# Designing a minibinder against a plasmid stabilization system protein

A phenylalanine on a short strand is the landmark of this site on the target, a plasmid stabilization system protein from the Terrabacteria group. Beside it, helices present a nonpolar surface bordered by polar and acidic side chains. The starting design is a 91-residue minibinder that meets this surface with its first and third helices.

Target sequence: MNKPKYNLSFLPIFQEDLYEVTYYITNALKNPGAAHRLLDDIEFAISKRLEMPLSFPKYQSSKLRKQVYYRINVRNFSIFYVVIGNTMEVRRLLYAKKNIDELLK

Starting binder sequence: MSKKIKKFLQLLFQIVVDYVLEKYGVKFDEEINKILNDIYEAAVKEFEKKVKKSKDSKDSNKSVQFLFKQRRVLKKKVEEVVKEYKKKKKK

Co-folded model of the target and the binder:
């Protein structure tokens, strides 16, 4: 029996988030080694979560939202995604100590 | 949109080169820069071909997955070049 796989999708804003974080670590913090390792960890975390994206606790939000968010913690960052049908849609990469509920609006 | 992905590819190349040069203890100079730039230009040409074929609103999905793949490809190619360069410098 073949198990159905989820499709992976990324919002344009996630690409911008990823660029900004990567650029900051590389050029502002002068630490391309850390940027390299973070990118490895992000990619691995997303690919692993894609196997069973609904098997994790829902992100508890103080705000009413149309869709249920899920959270992946990677180092000091959080990756936020939703599941729509059979698609895991990755939406944001945010610094974990920021006011996340304002940024997810 | 292709400008943003090209900028990101350039940043990834910078990261990979810096990481690999440090890993193998190779100092950046103009000779190795020429060799590494050829690798980068080939990656840009491949990306530009794929962008021209895409007219789909799913460009961001393809772009992020492309960037993840290209970082791995670039790392492998850069490591090969840097290892060979290191051997030649030992004379």
């Amino acid at each position: 029996m073949n198990k159905p796989k989820y499709n992976l999708s990324f919002l344009p804003i996630f690409q911008e988030d990823l660029y900004e974080v990567t650029y900051y670590i590389t050029n502002a913090l002068k630490n391309p080694g850390a940027a390299h390792r973070l990118l490895d960890d992000i990619e691995f975390a997303i690919s692993k979560r894609l196997e069973m994206p609904l098997s994790f606790p829902k992100y508890q939000s103080s705000k009413l939202r149309k869709q249920v968010y899920y959270r992946i913690n990677v180092r000091n960052f959080s990756i936020f995604y939703v599941v729509i049908g059979n698609t895991m849609e990755v939406r944001r990469l945010l610094y974990a100590k920021k006011n996340i509920d304002e940024l997810l609006k | 949109m292709s400008k943003k992905i090209k900028k990101f590819l350039q940043l990834l190349f910078q990261i990979v080169v810096d990481y690999v040069l440090e890993k193998y203890g190779v100092k950046f100079d103009e000779e190795i820069n020429k060799i590494l730039n050829d690798i980068y230009e080939a990656a840009v040409k491949e990306f530009e071909k794929k962008v021209k074929k895409s007219k789909d609103s799913k460009d961001s999905n393809k772009s992020v997955q492309f960037l993840f793949k290209q970082r791995r490809v670039l790392k492998k190619k850069v490591e090969e070049v840097v290892k060979e360069y290191k051997k030649k410098k030992k004379k």

All structures and outcomes here are computed, so statements about binding describe a predicted interface that no experiment has tested.

At the start, binder helix 1 lays F8, L11 and I15 along the target's helices, while its K4 pairs with target E16. Binder helix 3 rests V64 and F68 against the landmark, target F10, and brings R71 and R72 to an acidic patch formed by target D40 and E43. Each step applies mutations to the best binder so far, called the reference, and is compared with it.

Step 1. With F8N and Y19F, predicted binding is weaker, and the starting design remains the reference. Binder F8 lies against target Q15, L18, Y19 and T22, whereas the small, polar asparagine reaches only target Y19. At binder position 19, phenylalanine touches target H36 just as tyrosine does. The lost packing at position 8 is therefore the likelier cause, although the mutations are not tested separately.

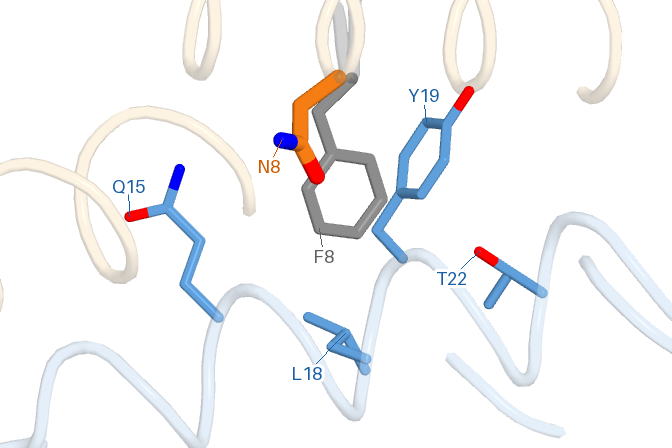
F8N is shown near target Q15, L18, Y19 and T22, with the old side chain in gray, the new one in orange and the target's residues in blue. These views use one predicted model apiece and draw its polar contacts as dashes; the text follows the consensus of the predictions, so the two can differ.

Step 2. The pair L11N and R72K scores below the reference and is dropped. Binder L11 nestles among target Y19, T22, Y23 and T26; asparagine keeps the tyrosine contacts and hydrogen-bonds to T22, but lets go of T26. At binder position 72, lysine only grazes the acidic patch, giving up arginine's salt bridge to target E43. Binder F8 and F68 also lose some packing, so the cost could have several sources.

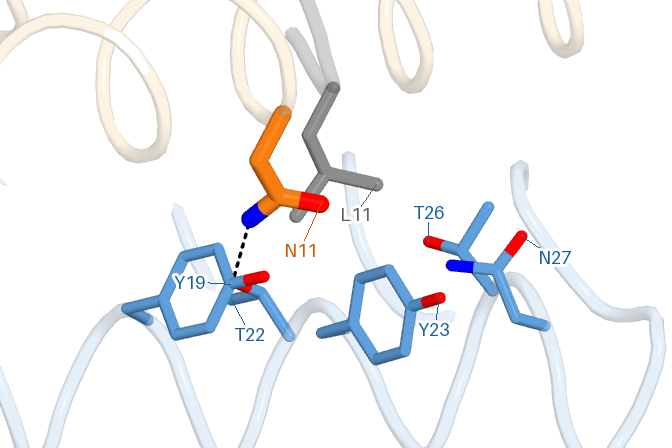
L11N is shown with target Y19, T22, Y23 and T26.

Step 3. I15V, F68E and R71Q make the modelled interaction much weaker, and none is kept. In the reference, binder I15 touches target T26, A35 and H36, binder F68 touches target F10, L18 and E43, and binder R71 forms salt bridges with the acidic patch. The variant cannot be placed reliably, so its contacts are unknown. Plausibly, setting a negative charge beside target E43 while removing a positive one disrupts this region.

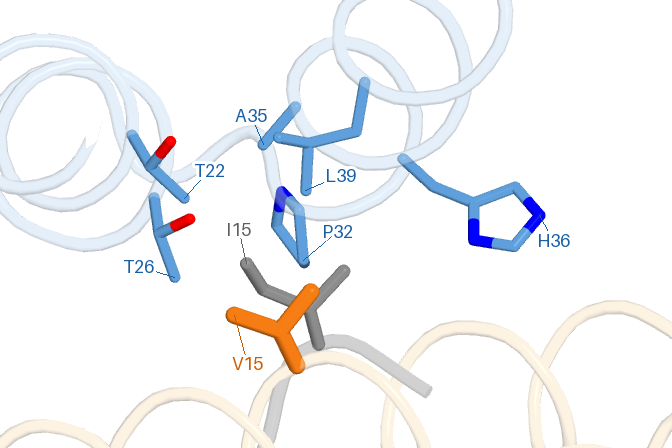
I15V is overlaid on the earlier design's pose, near target T26, A35, H36 and L39.

Step 4. F68Y and R71Y leave predicted binding about the same, so the reference stands. Binder Y68 trades contact with target F10 and L18 for packing and a backbone hydrogen bond at target L39. Binder Y71 loses the salt bridges but hydrogen-bonds to target H36 and D40 and still leans on L39. Neutral hydrogen-bond donors may thus be able to stand in for charge pairing here.

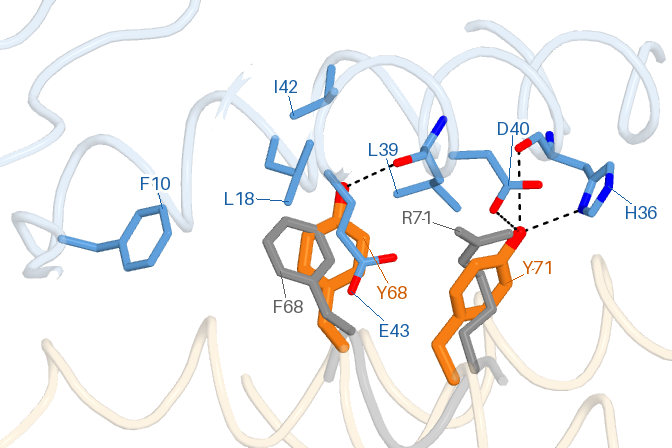
R71Y and F68Y appear with target F10, L18, H36, L39, D40 and E43.

Step 5. Combining F8Y with R71Y scores far below the reference, and both are discarded. Binder Y71 behaves much as in step 4, which points suspicion toward position 8. There, tyrosine hydrogen-bonds to the backbone of target L18 and Y19 but no longer packs against target Q15 or T22. The added hydroxyl may force the ring out of a close fit.

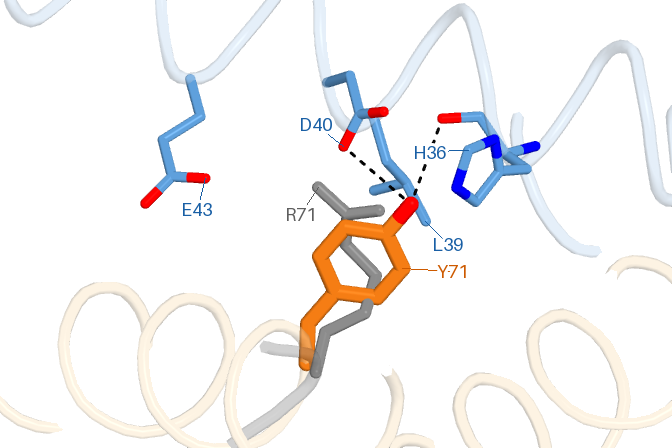
R71Y is drawn beside target H36, L39, D40 and E43.

Step 6. After Y19R and S63R, predicted binding is much weaker, and the reference is unchanged. Binder R19 retains the contact with target H36, and binder R63 hydrogen-bonds to target Q15, which serine hardly reaches. Elsewhere, binder I15 loses touch with target A35. These modest changes do not explain so large a drop.

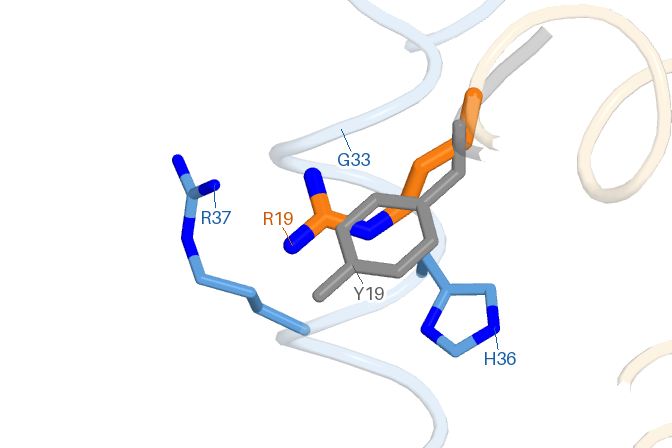
Y19R is shown near target G33, H36 and R37.

Step 7. The modelled interaction gets much weaker with S60N and R71E, so neither carries forward. Binder E71 still hydrogen-bonds to target H36, but arginine's salt bridges give way to a negative charge close to target D40. Binder N60 stays against target P12 while losing serine's hydrogen bond to the backbone of target F10. Repulsion is the likelier problem, since step 4 loses the same hydrogen bond and salt bridges with little net effect.

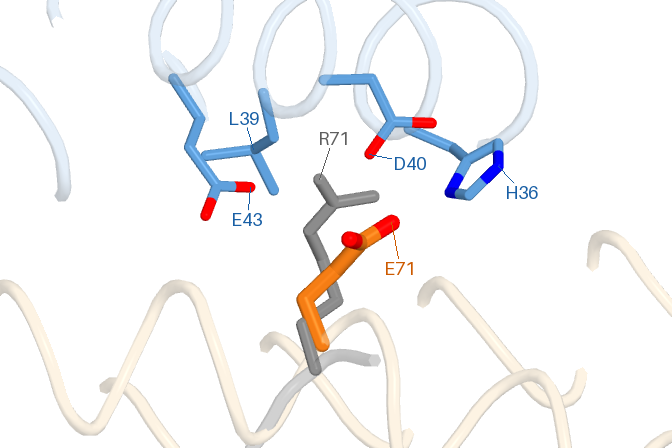
R71E is shown with target H36, L39, D40 and E43.

Step 8. Y19L with N61W scores about level with the reference and is not adopted. Leucine preserves the binder's contact with target H36, suggesting that position 19 does not need a ring. Tryptophan still lies against target S9 but lacks asparagine's hydrogen bond to the backbone of target L8. That bond appears dispensable in this setting.

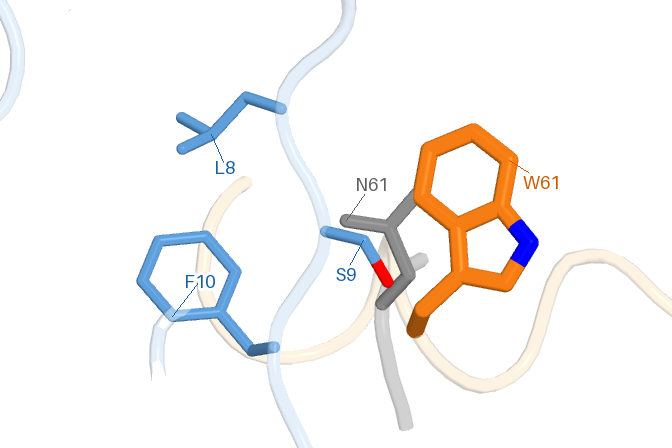
N61W appears alongside target L8, S9 and F10.

Step 9. N61F and F68N bring no appreciable change in predicted binding, and the reference stays. Binder F61 finds no lasting partner, binder N68 keeps only the contact with target E43, and binder S60 disengages from target F10 and P12. The contacts do not explain why these losses cost so little, but the result suggests that an aromatic ring is optional at binder position 68.

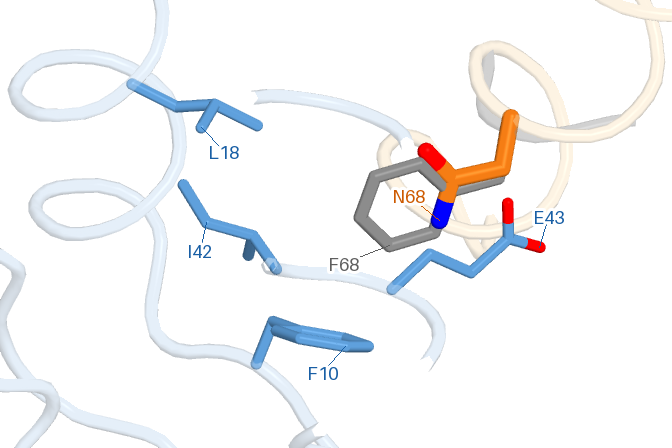
F68N is drawn with target F10, L18, I42 and E43.

Step 10. With K4H, I15F and F68E, predicted binding is far weaker, and all are dropped. The model gives no trustworthy placement from which to read new contacts. Histidine could forfeit binder K4's salt bridge to target E16, and phenylalanine could crowd the space around target A35. F68E is shared with step 3, making repulsion from target E43 a reasonable suspect, though both steps also alter binder I15.

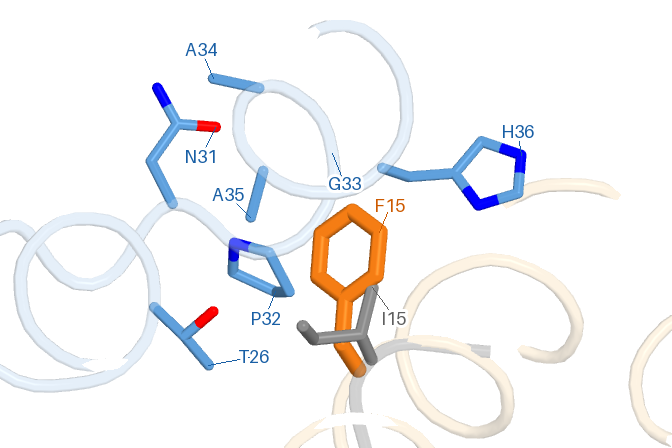
I15F is superimposed on the earlier design's pose, near target T26, P32, A35 and H36.

Step 11. F8L, D18N and F68Y together score far below the reference and are set aside. Leucine at binder position 8 holds only target Y19, losing Q15, L18 and T22. Binder N18 keeps aspartate's contact with target P32, and binder Y68 rests against target L18, L39 and E43. Because F68Y is tolerated in step 4, the loss of binder F8 is again the leading explanation: being nonpolar may not be enough without the broad, flat ring.

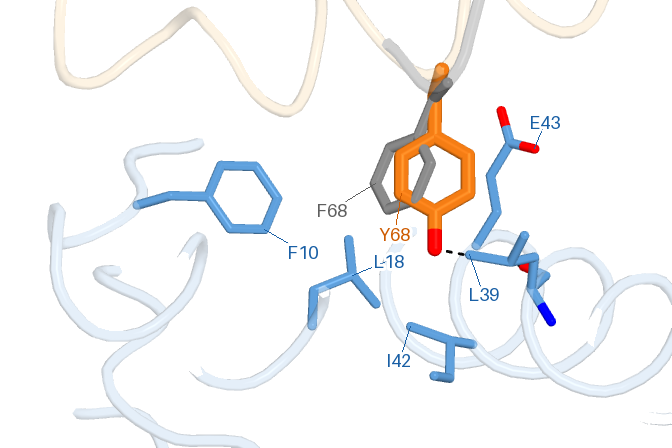
F68Y is shown among target F10, L18, L39, I42 and E43.

Step 12. With I5N, D18G and N61S, the modelled interaction gets stronger, and this variant becomes the reference. Binder N5 hydrogen-bonds to target Q15, which isoleucine only brushes. Binder S61 keeps the hydrogen bond to the backbone of target L8 and also bonds to that of F10, while binder G18 nearly loses contact with target P32. Small polar groups plausibly suit the glutamine and the strand's exposed backbone, but no single mutation can take the credit.

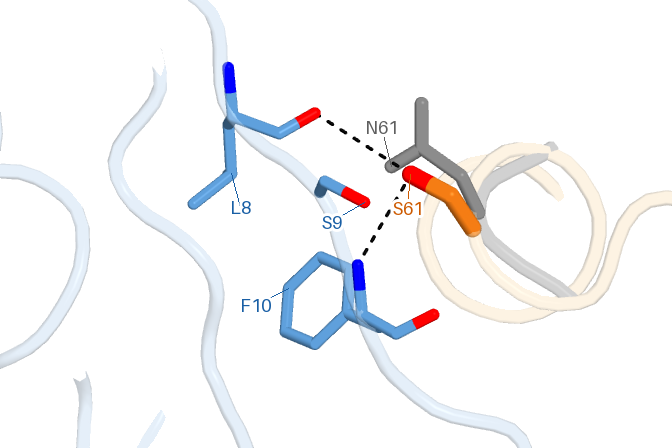
N61S is shown beside target L8, S9 and F10.

Step 13. Predicted binding holds roughly steady under N5D, L11N and V20Y, which are not kept. Binder D5 maintains the bond to target Q15, and binder N11 again hydrogen-bonds to target T22 while losing T26. Binder Y20 reaches target H36, whereas valine has no stable contact. Either gains elsewhere offset L11N, or that mutation is mild and R72K accounts for more of the decline in step 2.

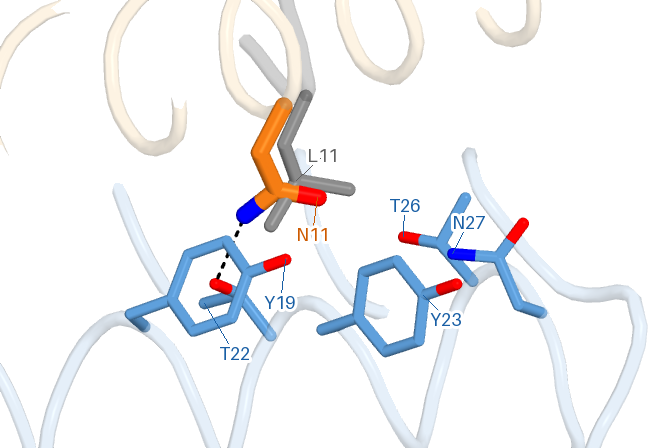
L11N appears with target Y19, T22, Y23, T26 and N27.

Step 14. E22D and V64F make predicted binding stronger, and both join the reference. Binder V64 touches target F10 and Q15, and phenylalanine extends that reach to target F14 and L18. Binder D22 merely gives up a glancing contact with target G33. Elsewhere, binder K4 gains contacts with target P12 and Q15, while binder S60 and S61 lose some hydrogen bonding to the strand. Fuller coverage of the nonpolar patch probably drives the gain, though V64F is not tested alone.

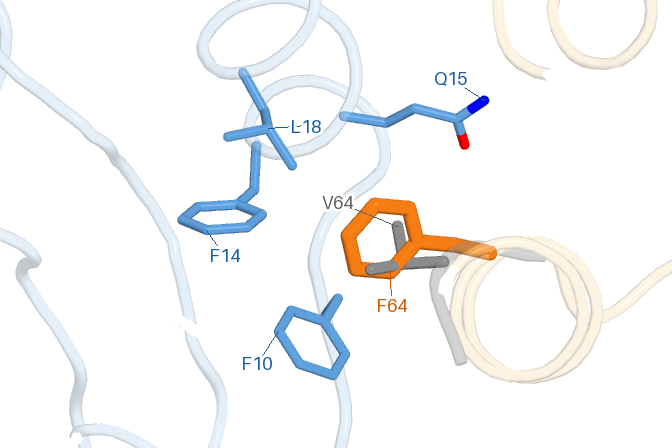
V64F is drawn with target F10, F14, Q15 and L18.

Step 15. The modelled interaction gets weaker with K4E and I15L, so the reference holds. Glutamate loses binder K4's salt bridge to target E16 and its hydrogen bond to the backbone of target P12. Leucine, branched differently from isoleucine, keeps target H36 and L39 but exchanges T26 and A35 for P32. The charge reversal, the altered shape or both could be responsible.

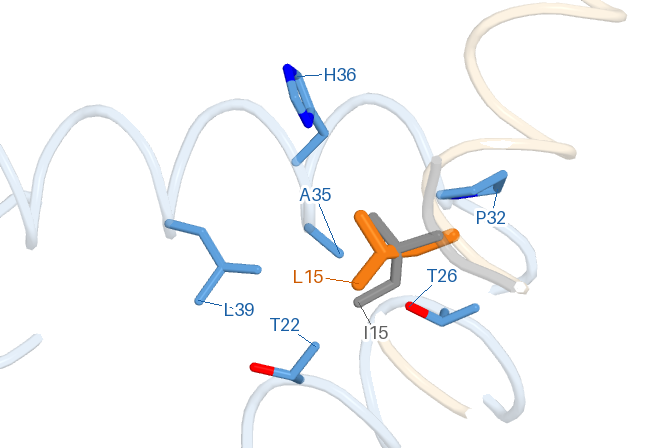
I15L is shown near target T26, P32, A35, H36 and L39.

Step 16. Q14E and F68M score about even with the reference and are not taken up. Binder E14 stays against target T26 but loses glutamine's hydrogen bond to target N27. Binder M68 touches target L18 and E43, where phenylalanine in this reference touches L39 and E43. As in steps 4 and 9, position 68 seems to accommodate varied uncharged side chains.

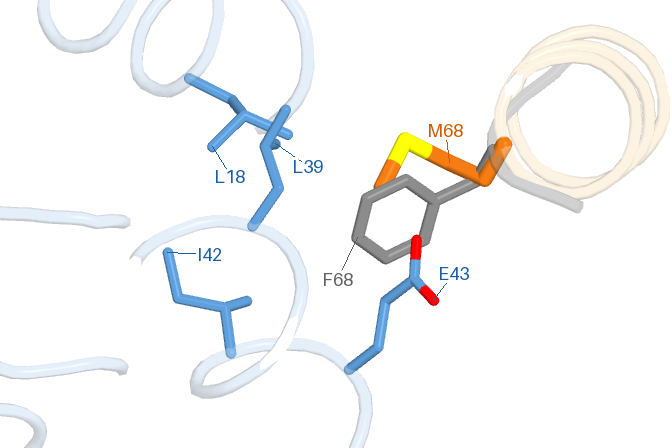
F68M appears beside target L18, L39, I42 and E43.

The best design overall is the one from step 14, carrying I5N, D18G, E22D, N61S and V64F. Its predicted binding is stronger than that of the starting design, and its interface is modelled with confidence.

Final binder sequence: MSKKNKKFLQLLFQIVVGYVLDKYGVKFDEEINKILNDIYEAAVKEFEKKVKKSKDSKDSSKSFQFLFKQRRVLKKKVEEVVKEYKKKKKK

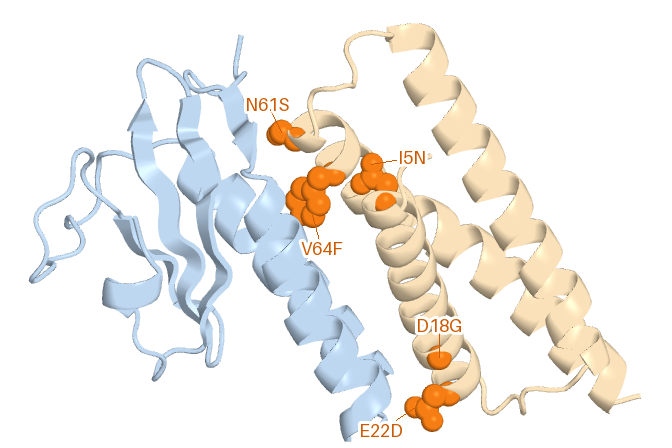
The whole final complex is shown with the target in pale blue, the binder in pale orange and the side chains that differ from the start as orange spheres.

For this target, the predictions favor phenylalanine at binder positions 8 and 64, together covering target F10, F14, Q15, L18 and Y19. Every variant that replaces binder F8 scores below its reference, although each also carries other mutations. Binder L11 and I15 continue the nonpolar face toward target T26 and L39. Isoleucine is the safest choice at position 15, while the evidence at 11 is mixed.

Around that core, the predictions favor complementary polar groups: binder K4 near target E16, a hydrogen-bonding side chain at binder position 5 for target Q15, and binder R71 and R72 facing target D40 and E43. Tyrosine can serve at 71 in at least one combination. Serine at binder position 61 fits the target's strand, though bulkier residues are tolerated, and position 68 accepts several uncharged side chains. The main things to avoid are replacing binder F8 and placing negative charge at binder positions 68, 71 and probably 4, close to the target's acids. Positive charge is not favored everywhere, however, since arginines at binder positions 19 and 63 together make predicted binding much weaker.